# Editing a minibinder against a Rhodococcus DUF3168 protein

A single tyrosine, set in a loop of the target and surrounded by the binder's helices, was the most distinctive residue of the site. The target was a DUF3168 domain-containing protein from an unclassified Rhodococcus, and the binder was an 84-residue minibinder. All structures and changes in binding described here were computed, and none was measured.

Target sequence: MTFPDVLALLCESMTAELGVRTVTDLPPDFTPPIIQVVTIDDIPRDKPFNGRHLRTTVSVDVLYFGLKSGPDPLADLRALAERGSDWLNNWRADGIVVDERTRPVRRPDYNPKVLRYGGVVDFLCKPL

Starting binder: SAEARLSAAQVRQLARIFGELERAFEAEDPDFDEDEYARELASVMATMSPAQLAGYRRGIFGGPPAQDRYLRELRRQAREIQRQ

The two are predicted to dock like this:
Amino acid sequence: MTFPDVLALLCESMTAELGVRTVTDLPPDFTPPIIQVVTIDDIPRDKPFNGRHLRTTVSVDVLYFGLKSGPDPLADLRALAERGSDWLNNWRADGIVVDERTRPVRRPDYNPKVLRYGGVVDFLCKPL
Amino acid sequence: SAEARLSAAQVRQLARIFGELERAFEAEDPDFDEDEYARELASVMATMSPAQLAGYRRGIFGGPPAQDRYLRELRRQAREIQRQ
């Protein structure tokens, strides 16, 4: 009986279903469009039973990166982020309940060549 | 880390440029010139040694966690310089 690996499932499923590479760690010279999923927190939601928790919440920052190129790069990135948000809200995975905490909004990125949107999603997890 | 150490001038310039970005986004400033931001950064990058540039790329191009680590160190150095 093990908790689902939310980040691995997200990377695999979002890459396959959105057609945009989804990773946990960005390489130094990554090329947008790309999605990064970053764990913010992983909090037990119950008292332990026989030394094991039966519920956790994994909070994930879902980050969407786009290039500053083309006729309307912000519109393209916002459209990607909206597709990601829609996908997450309809995603079905065993042992996981999805609760979007924030819709994706534009965030500053210190890298001047990329644009960034981000939204926080909570995944309530139980063992399978 | 020692290989990525910036000069005092580089630290002051980067801290200023990044601070302008942060303030512009906090204020939702519609007049912030993102092209000028990119040009100012390129100007500082042009003064970097290969070792300094490698550290900059690992930090600034490495996504939010790497950026956070790089900026914390940059701000620490900036405070140290101001105390001189």
């Amino acid at each position: 009986m093990t908790f689902p690996d939310v980040l691995a499932l997200l990377c695999e499923s979002m890459t396959a279903e959105l057609g945009v590479r989804t990773v946990t760690d960005l390489p130094p010279d990554f090329t947008p469009p790309i999605i990064q999923v970053v764990t913010i927190d992983d909090i037990p939601r119950d008292k332990p039973f026989n030394g094991r928790h039966l519920r956790t919440t994994v909070s994930v920052d879902v980050l969407y990166f786009g290039l500053k190129s083309g006729p309307d790069p912000l519109a393209d990135l916002r459209a990607l982020a909206e597709r990601g948000s829609d996908w997450l809200n309809n995603w079905r995975a065993d042992g996981i309940v999805v609760d979007e905490r924030t819709r994706p909004v534009r965030r500053p990125d210190y890298n001047p060549k990329v644009l960034r949107y981000g939204g926080v999603v909570d995944f309530l997890c139980k063992p399978l | 880390s020692a290989e990525a150490r910036l000069s005092a001038a580089q630290v002051r310039q980067l801290a200023r440029i990044f601070g302008e970005l942060e303030r512009a986004f906090e204020a939702e400033d519609p007049d912030f010139d993102e092209d000028e931001y990119a040009r100012e950064l390129a100007s500082v990058m042009a003064t970097m040694s290969p070792a300094q540039l490698a550290g900059y790329r690992r930090g600034i191009f490495g996504g939010p966690p790497a950026q956070d680590r790089y900026l914390r160190e940059l701000r620490r150095q900036a405070r140290e310089i101001q105390r001189q």

The target's Tyr110 lay against binder residues Phe18, Leu21, Glu22, Ile60, Gln67 and Leu71. The binder's helix 2 covered target Pro112 and formed salt bridges with target Lys68 and Arg106. Every edit was made to the best binder so far, called the parent.

## Helix 2, helix 4 and the loop before it

The Glu34Gln design's affinity was estimated to be far lower than the parent's. In helix 2, Glu34 had formed salt bridges with target Lys68 and Arg106, whereas glutamine only grazed target Lys68 and Pro112. Binder Pro64 and Gln67 also lost contacts with target Arg116. Since glutamine is similar in size but neutral, the negative charge probably mattered.

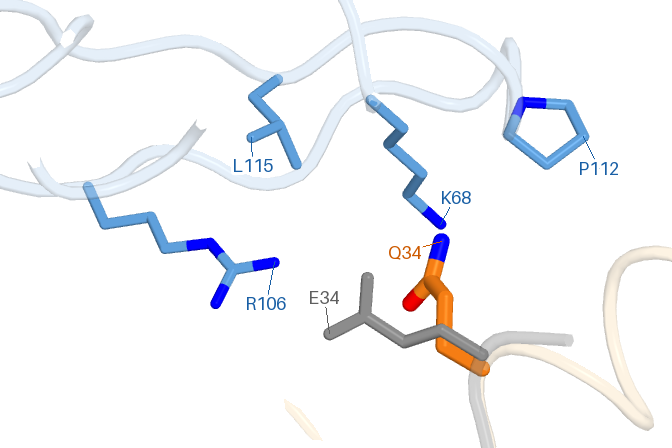
Glu34Gln, with the old side chain gray, the new one orange, and target Lys68, Arg106, Pro112 and Leu115 blue. These views use one predicted model apiece and draw its polar contacts as dashes; some don't hold up in repeat predictions, and the text doesn't count them.

The predicted outcome for Pro64Asp/Leu71Tyr, relative to the parent, was a large loss. Loop residue Pro64 had rested on target Leu63 and Arg116, and Leu71 of helix 4 on target Tyr110. The design could not be placed reliably on the target, so its contacts offered no explanation.

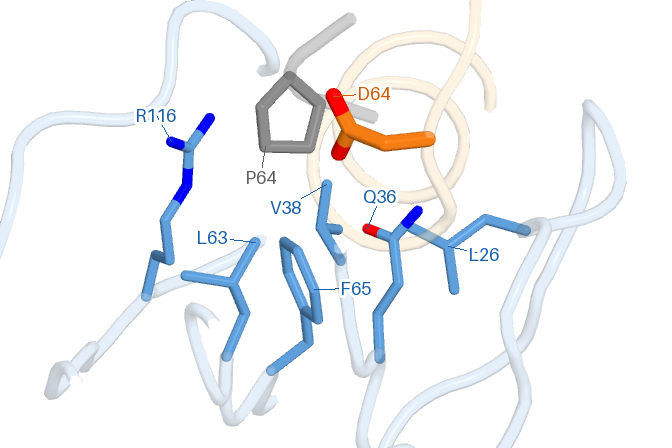
Pro64Asp, overlaid on the parent's pose, with target residues including Leu63, Phe65 and Arg116.

Under Gly63Trp, modelled binding was impaired. The loop glycine had only brushed target Leu26 and Gln36. Tryptophan packed against that leucine, but the binder's Pro64 came away from target Arg116, suggesting that the added bulk disturbed the loop.

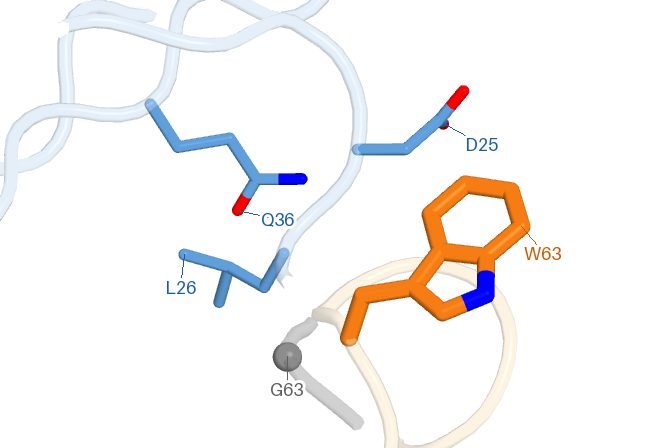
Gly63Trp with target Asp25, Leu26 and Gln36.

As for Arg75Tyr, the binder was expected to bind about as well as before. The helix 4 arginine had made only glancing contact with target Tyr110, and its replacement made no lasting contact, consistent with a peripheral position. The edit was not kept.

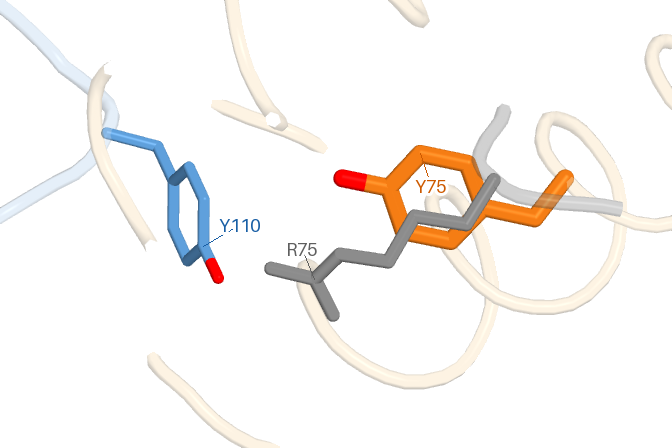
Arg75Tyr with target Tyr110.

Carrying Glu34Tyr/Gly63Met, the binder was predicted to bind far worse than the parent. The edits removed the acid that paired with target Lys68 and Arg106 and enlarged the loop residue near target Leu26. No dependable binding arrangement emerged, and either edit could have contributed.

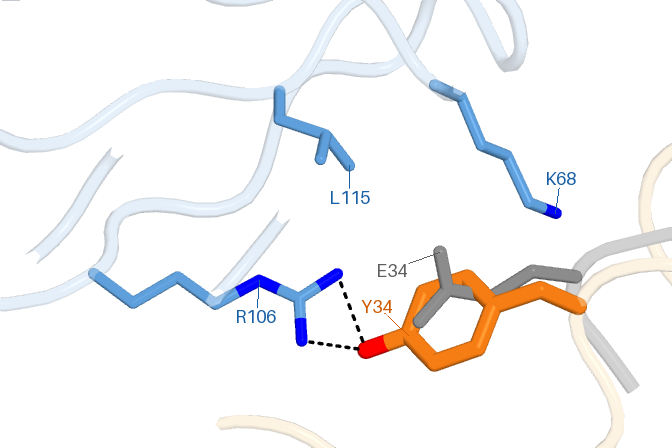
Glu34Tyr with target Lys68, Arg106 and Leu115.

## Helices 1 and 3 around target Tyr110 and Asn111

Ile60Phe amounted to a predicted setback. In helix 3, isoleucine had contacted both Tyr110 and Asn111 of the target, but phenylalanine retained only Tyr110. Binder Pro64 also lost its packing against target Arg116. The ring may have fitted this space less well than the smaller, branched side chain.

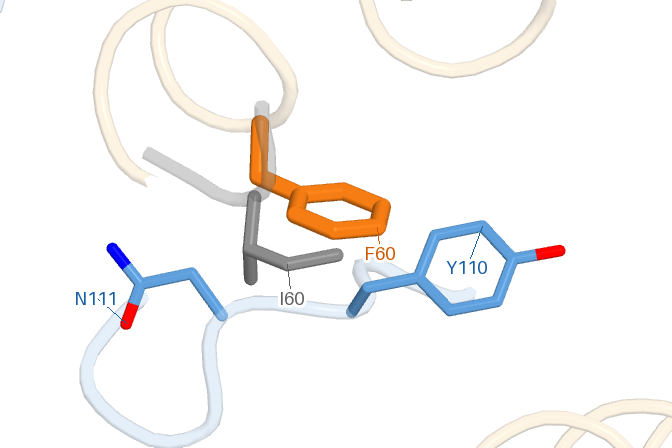
Ile60Phe with target Tyr110 and Asn111.

The Phe18Tyr/Arg75Lys design's affinity was estimated to be lower than the parent's. Position 18 in helix 1 still lay against target Tyr110, while position 75 lost its faint contact there. These small differences did not explain the result, although burying a new hydroxyl can be costly.

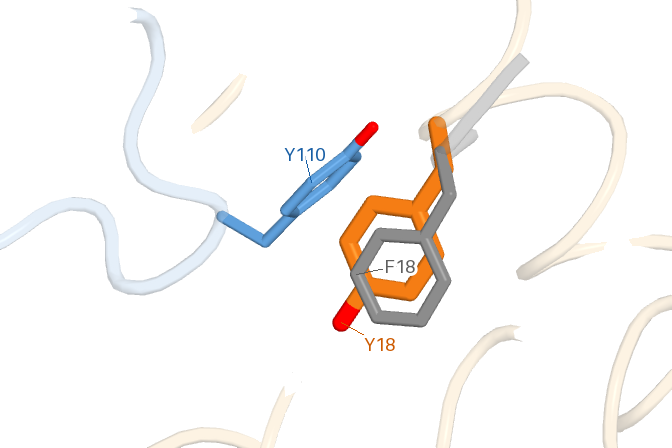
Phe18Tyr with target Tyr110.

The computed outcome for Phe61Asp, compared with the parent, was a gain. The helix 3 phenylalanine had leaned on target Asn111, and aspartate formed a hydrogen bond with it instead. A carboxylate plausibly suited this polar residue better than a hydrophobic ring did, even though binder Pro64 lost contact with target Leu63. This design became the parent.

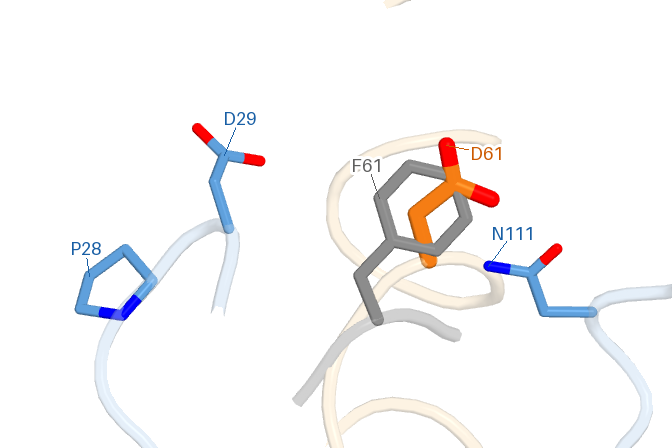
Phe61Asp with target Pro28, Asp29 and Asn111.

With Gly62Ser, predicted binding was weakened. This helix 3 position exchanged a marginal contact with target Phe30 for an equally marginal one with target Leu26, which left the loss unexplained.

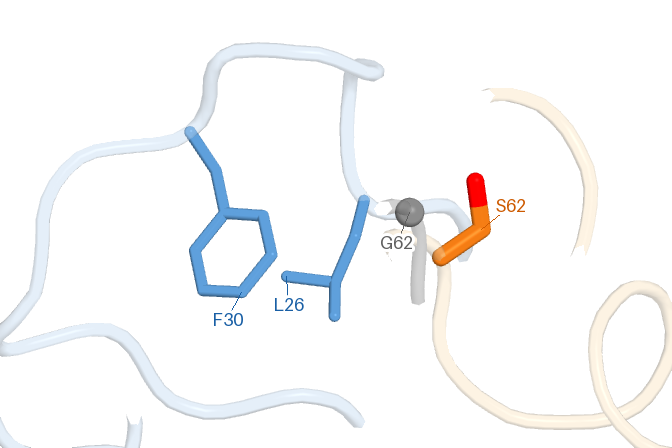
Gly62Ser with target Leu26 and Phe30.

As for Phe18Tyr/Asp61Asn, the binder ended up with far weaker modelled binding. Tyr18 still packed against target Tyr110, and Asn61 kept the hydrogen bond to target Asn111, so the contacts revealed no cause. The added hydroxyl, the lost charge or both may have been responsible.

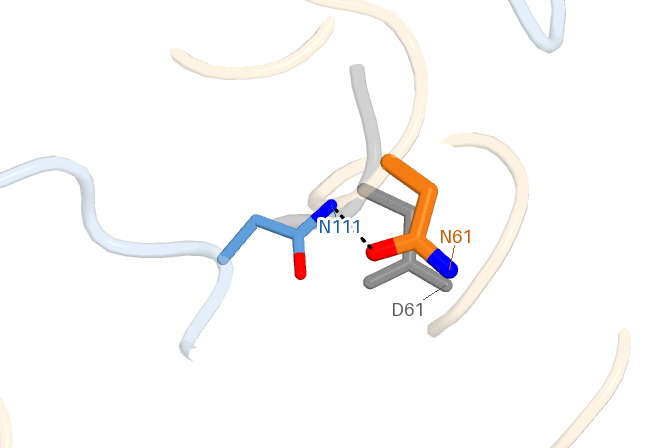
Asp61Asn with target Asn111.

## Helices 1 and 2 along the target's 106–112 loop

Carrying Leu21Tyr/Phe32Tyr, the binder was predicted to bind better than the parent. In helix 1, Tyr21 preserved leucine's packing against target Pro108 and Tyr110 and added a hydrogen bond to the backbone of target Asp109. Binder Gln67 gained one to the backbone of target Tyr110. Loop position 32 had no persistent target contact before or after, making Tyr21 the likelier contributor, though neither edit was tested alone. Both were carried forward with Asp61.

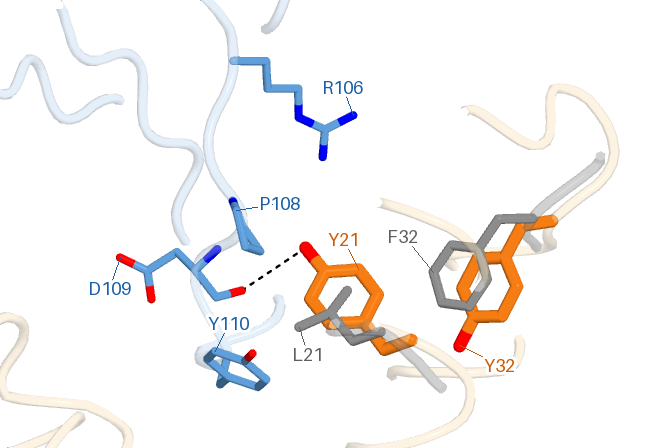
Leu21Tyr/Phe32Tyr with target Arg106, Pro108, Asp109 and Tyr110.

Tyr21His/Leu41Phe was a large predicted setback. Histidine kept the bond to target Asp109 and the contact with target Tyr110, but no longer covered target Pro108. In helix 2, Phe41 met target Pro112 as leucine had, while binder Ala38 lost that contact. Binder Gln67 also lost its new backbone bond. A smaller ring at 21 or crowding at 41 could have loosened the fit.

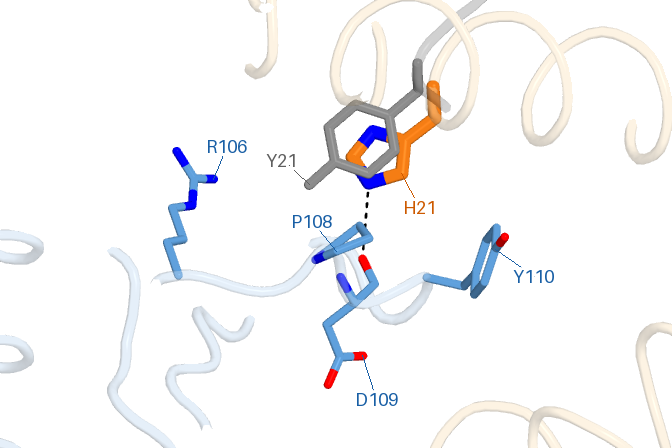
Tyr21His with target Arg106, Pro108, Asp109 and Tyr110.

The Tyr21Thr design's affinity was estimated to be far below the parent's. Threonine kept none of tyrosine's contacts with target Pro108, Asp109 and Tyr110, and binder Phe25 and Ile60 separated from target Arg106 and Asn111, respectively. A hydroxyl apparently achieved little here without the ring's reach and packing surface.

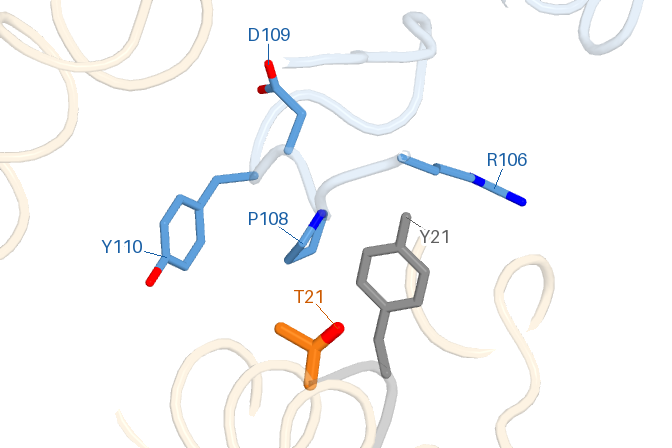
Tyr21Thr with target Arg106, Pro108, Asp109 and Tyr110.

For Phe25Asn/Glu34Asn, the computed outcome against the parent was a loss. Phe25 in helix 1 had spanned target Arg106, Arg107 and Pro108, but asparagine reached only the proline. Asn34 formed neither of glutamate's salt bridges. Reduced packing and lost charge were both plausible causes.

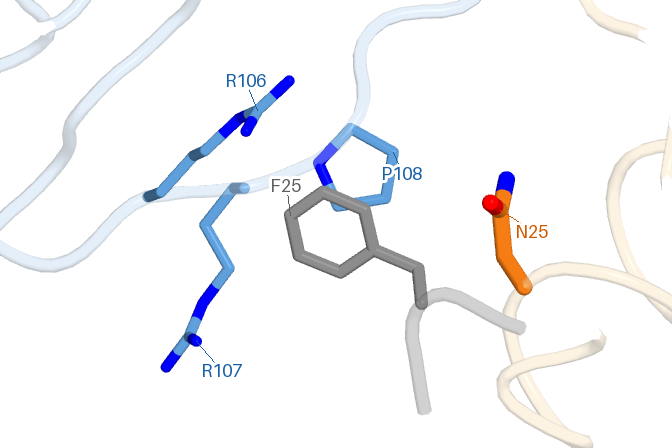
Phe25Asn with target Arg106, Arg107 and Pro108.

## Both flanks of target Tyr110

Under Asp61Phe/Leu71Met, modelled binding was impaired. Restoring phenylalanine replaced the hydrogen bond to target Asn111 with packing, while Met71 lay against target Tyr110 as leucine had. A new hydrogen bond from binder Arg75 to that tyrosine evidently did not compensate. The result agreed with the earlier preference for Asp61, although methionine may have contributed.

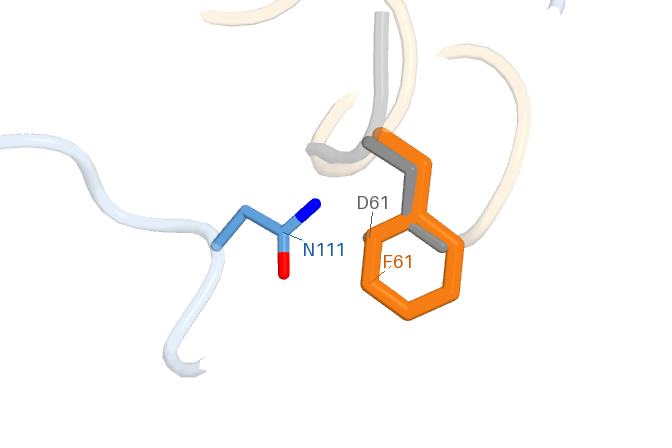
Asp61Phe with target Asn111.

As for Glu22Ser/Asp61Leu, the binder was expected to bind worse than the parent. Ser22 in helix 1 retained both hydrogen bonding and packing with target Tyr110, whereas Leu61 touched target Asn111 without a hydrogen bond. This again suggested a cost for a hydrophobic residue at 61, without isolating it.

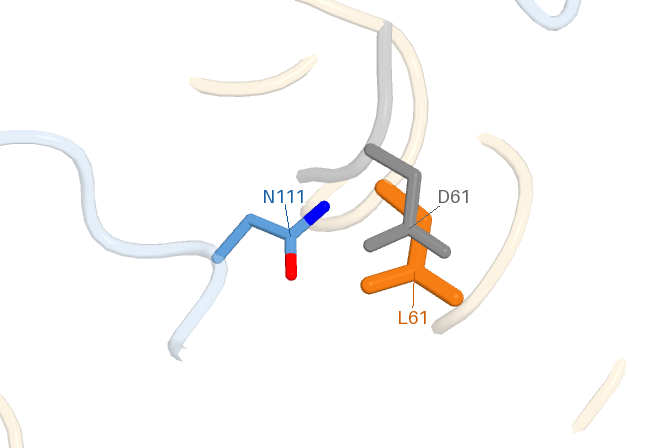
Asp61Leu with target Asn111.

Carrying Tyr21Arg/Phe25Met, the binder had weaker predicted binding than the parent. Arginine kept the backbone bond to target Asp109 but lost the packing against target Pro108 and Tyr110. Methionine held only Pro108 of phenylalanine's target partners, and binder Glu34 lost its salt bridges. The aromatic rings may have helped seat this whole side of the interface.

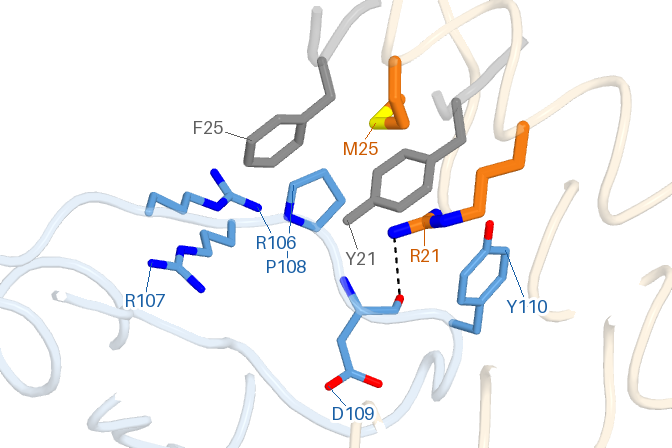
Tyr21Arg/Phe25Met with target Arg106 through Tyr110.

## The whole interface

The best design combined Leu21Tyr/Phe32Tyr/Phe61Asp. It was predicted to bind far better than the starting binder, and its interface was modelled with confidence.

Final binder: SAEARLSAAQVRQLARIFGEYERAFEAEDPDYDEDEYARELASVMATMSPAQLAGYRRGIDGGPPAQDRYLRELRRQAREIQRQ

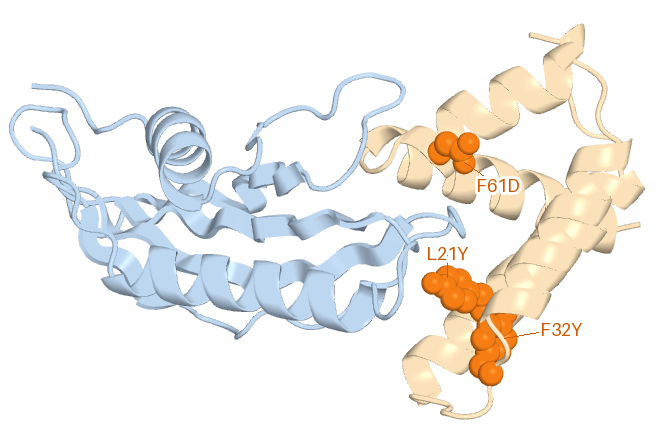
The final complex, with the target pale blue, the binder pale orange and the side chains changed by Leu21Tyr/Phe32Tyr/Phe61Asp as orange spheres.

The predictions favored a binder that enclosed target Tyr110 with hydrophobic side chains at 18, 60 and 71, supported by hydrogen bonds from Glu22, Tyr37 and Gln67, while Ala38 and Leu41 covered target Pro112. They favored tyrosine at 21, which combined packing with a backbone hydrogen bond, and acids at 34 and 61, the former facing target Lys68 and Arg106 and the latter target Asn111. Phenylalanine appeared preferable at 18 and 25, though that evidence came only from paired edits.

The predictions argued against neutralizing binder Glu34, shortening Tyr21, placing a ring at 60 or enlarging the glycines at 62 and 63. Designs that kept a hydrogen bond at 21 or 61 while giving up the accompanying packing or charge also fared worse, although each carried a second edit.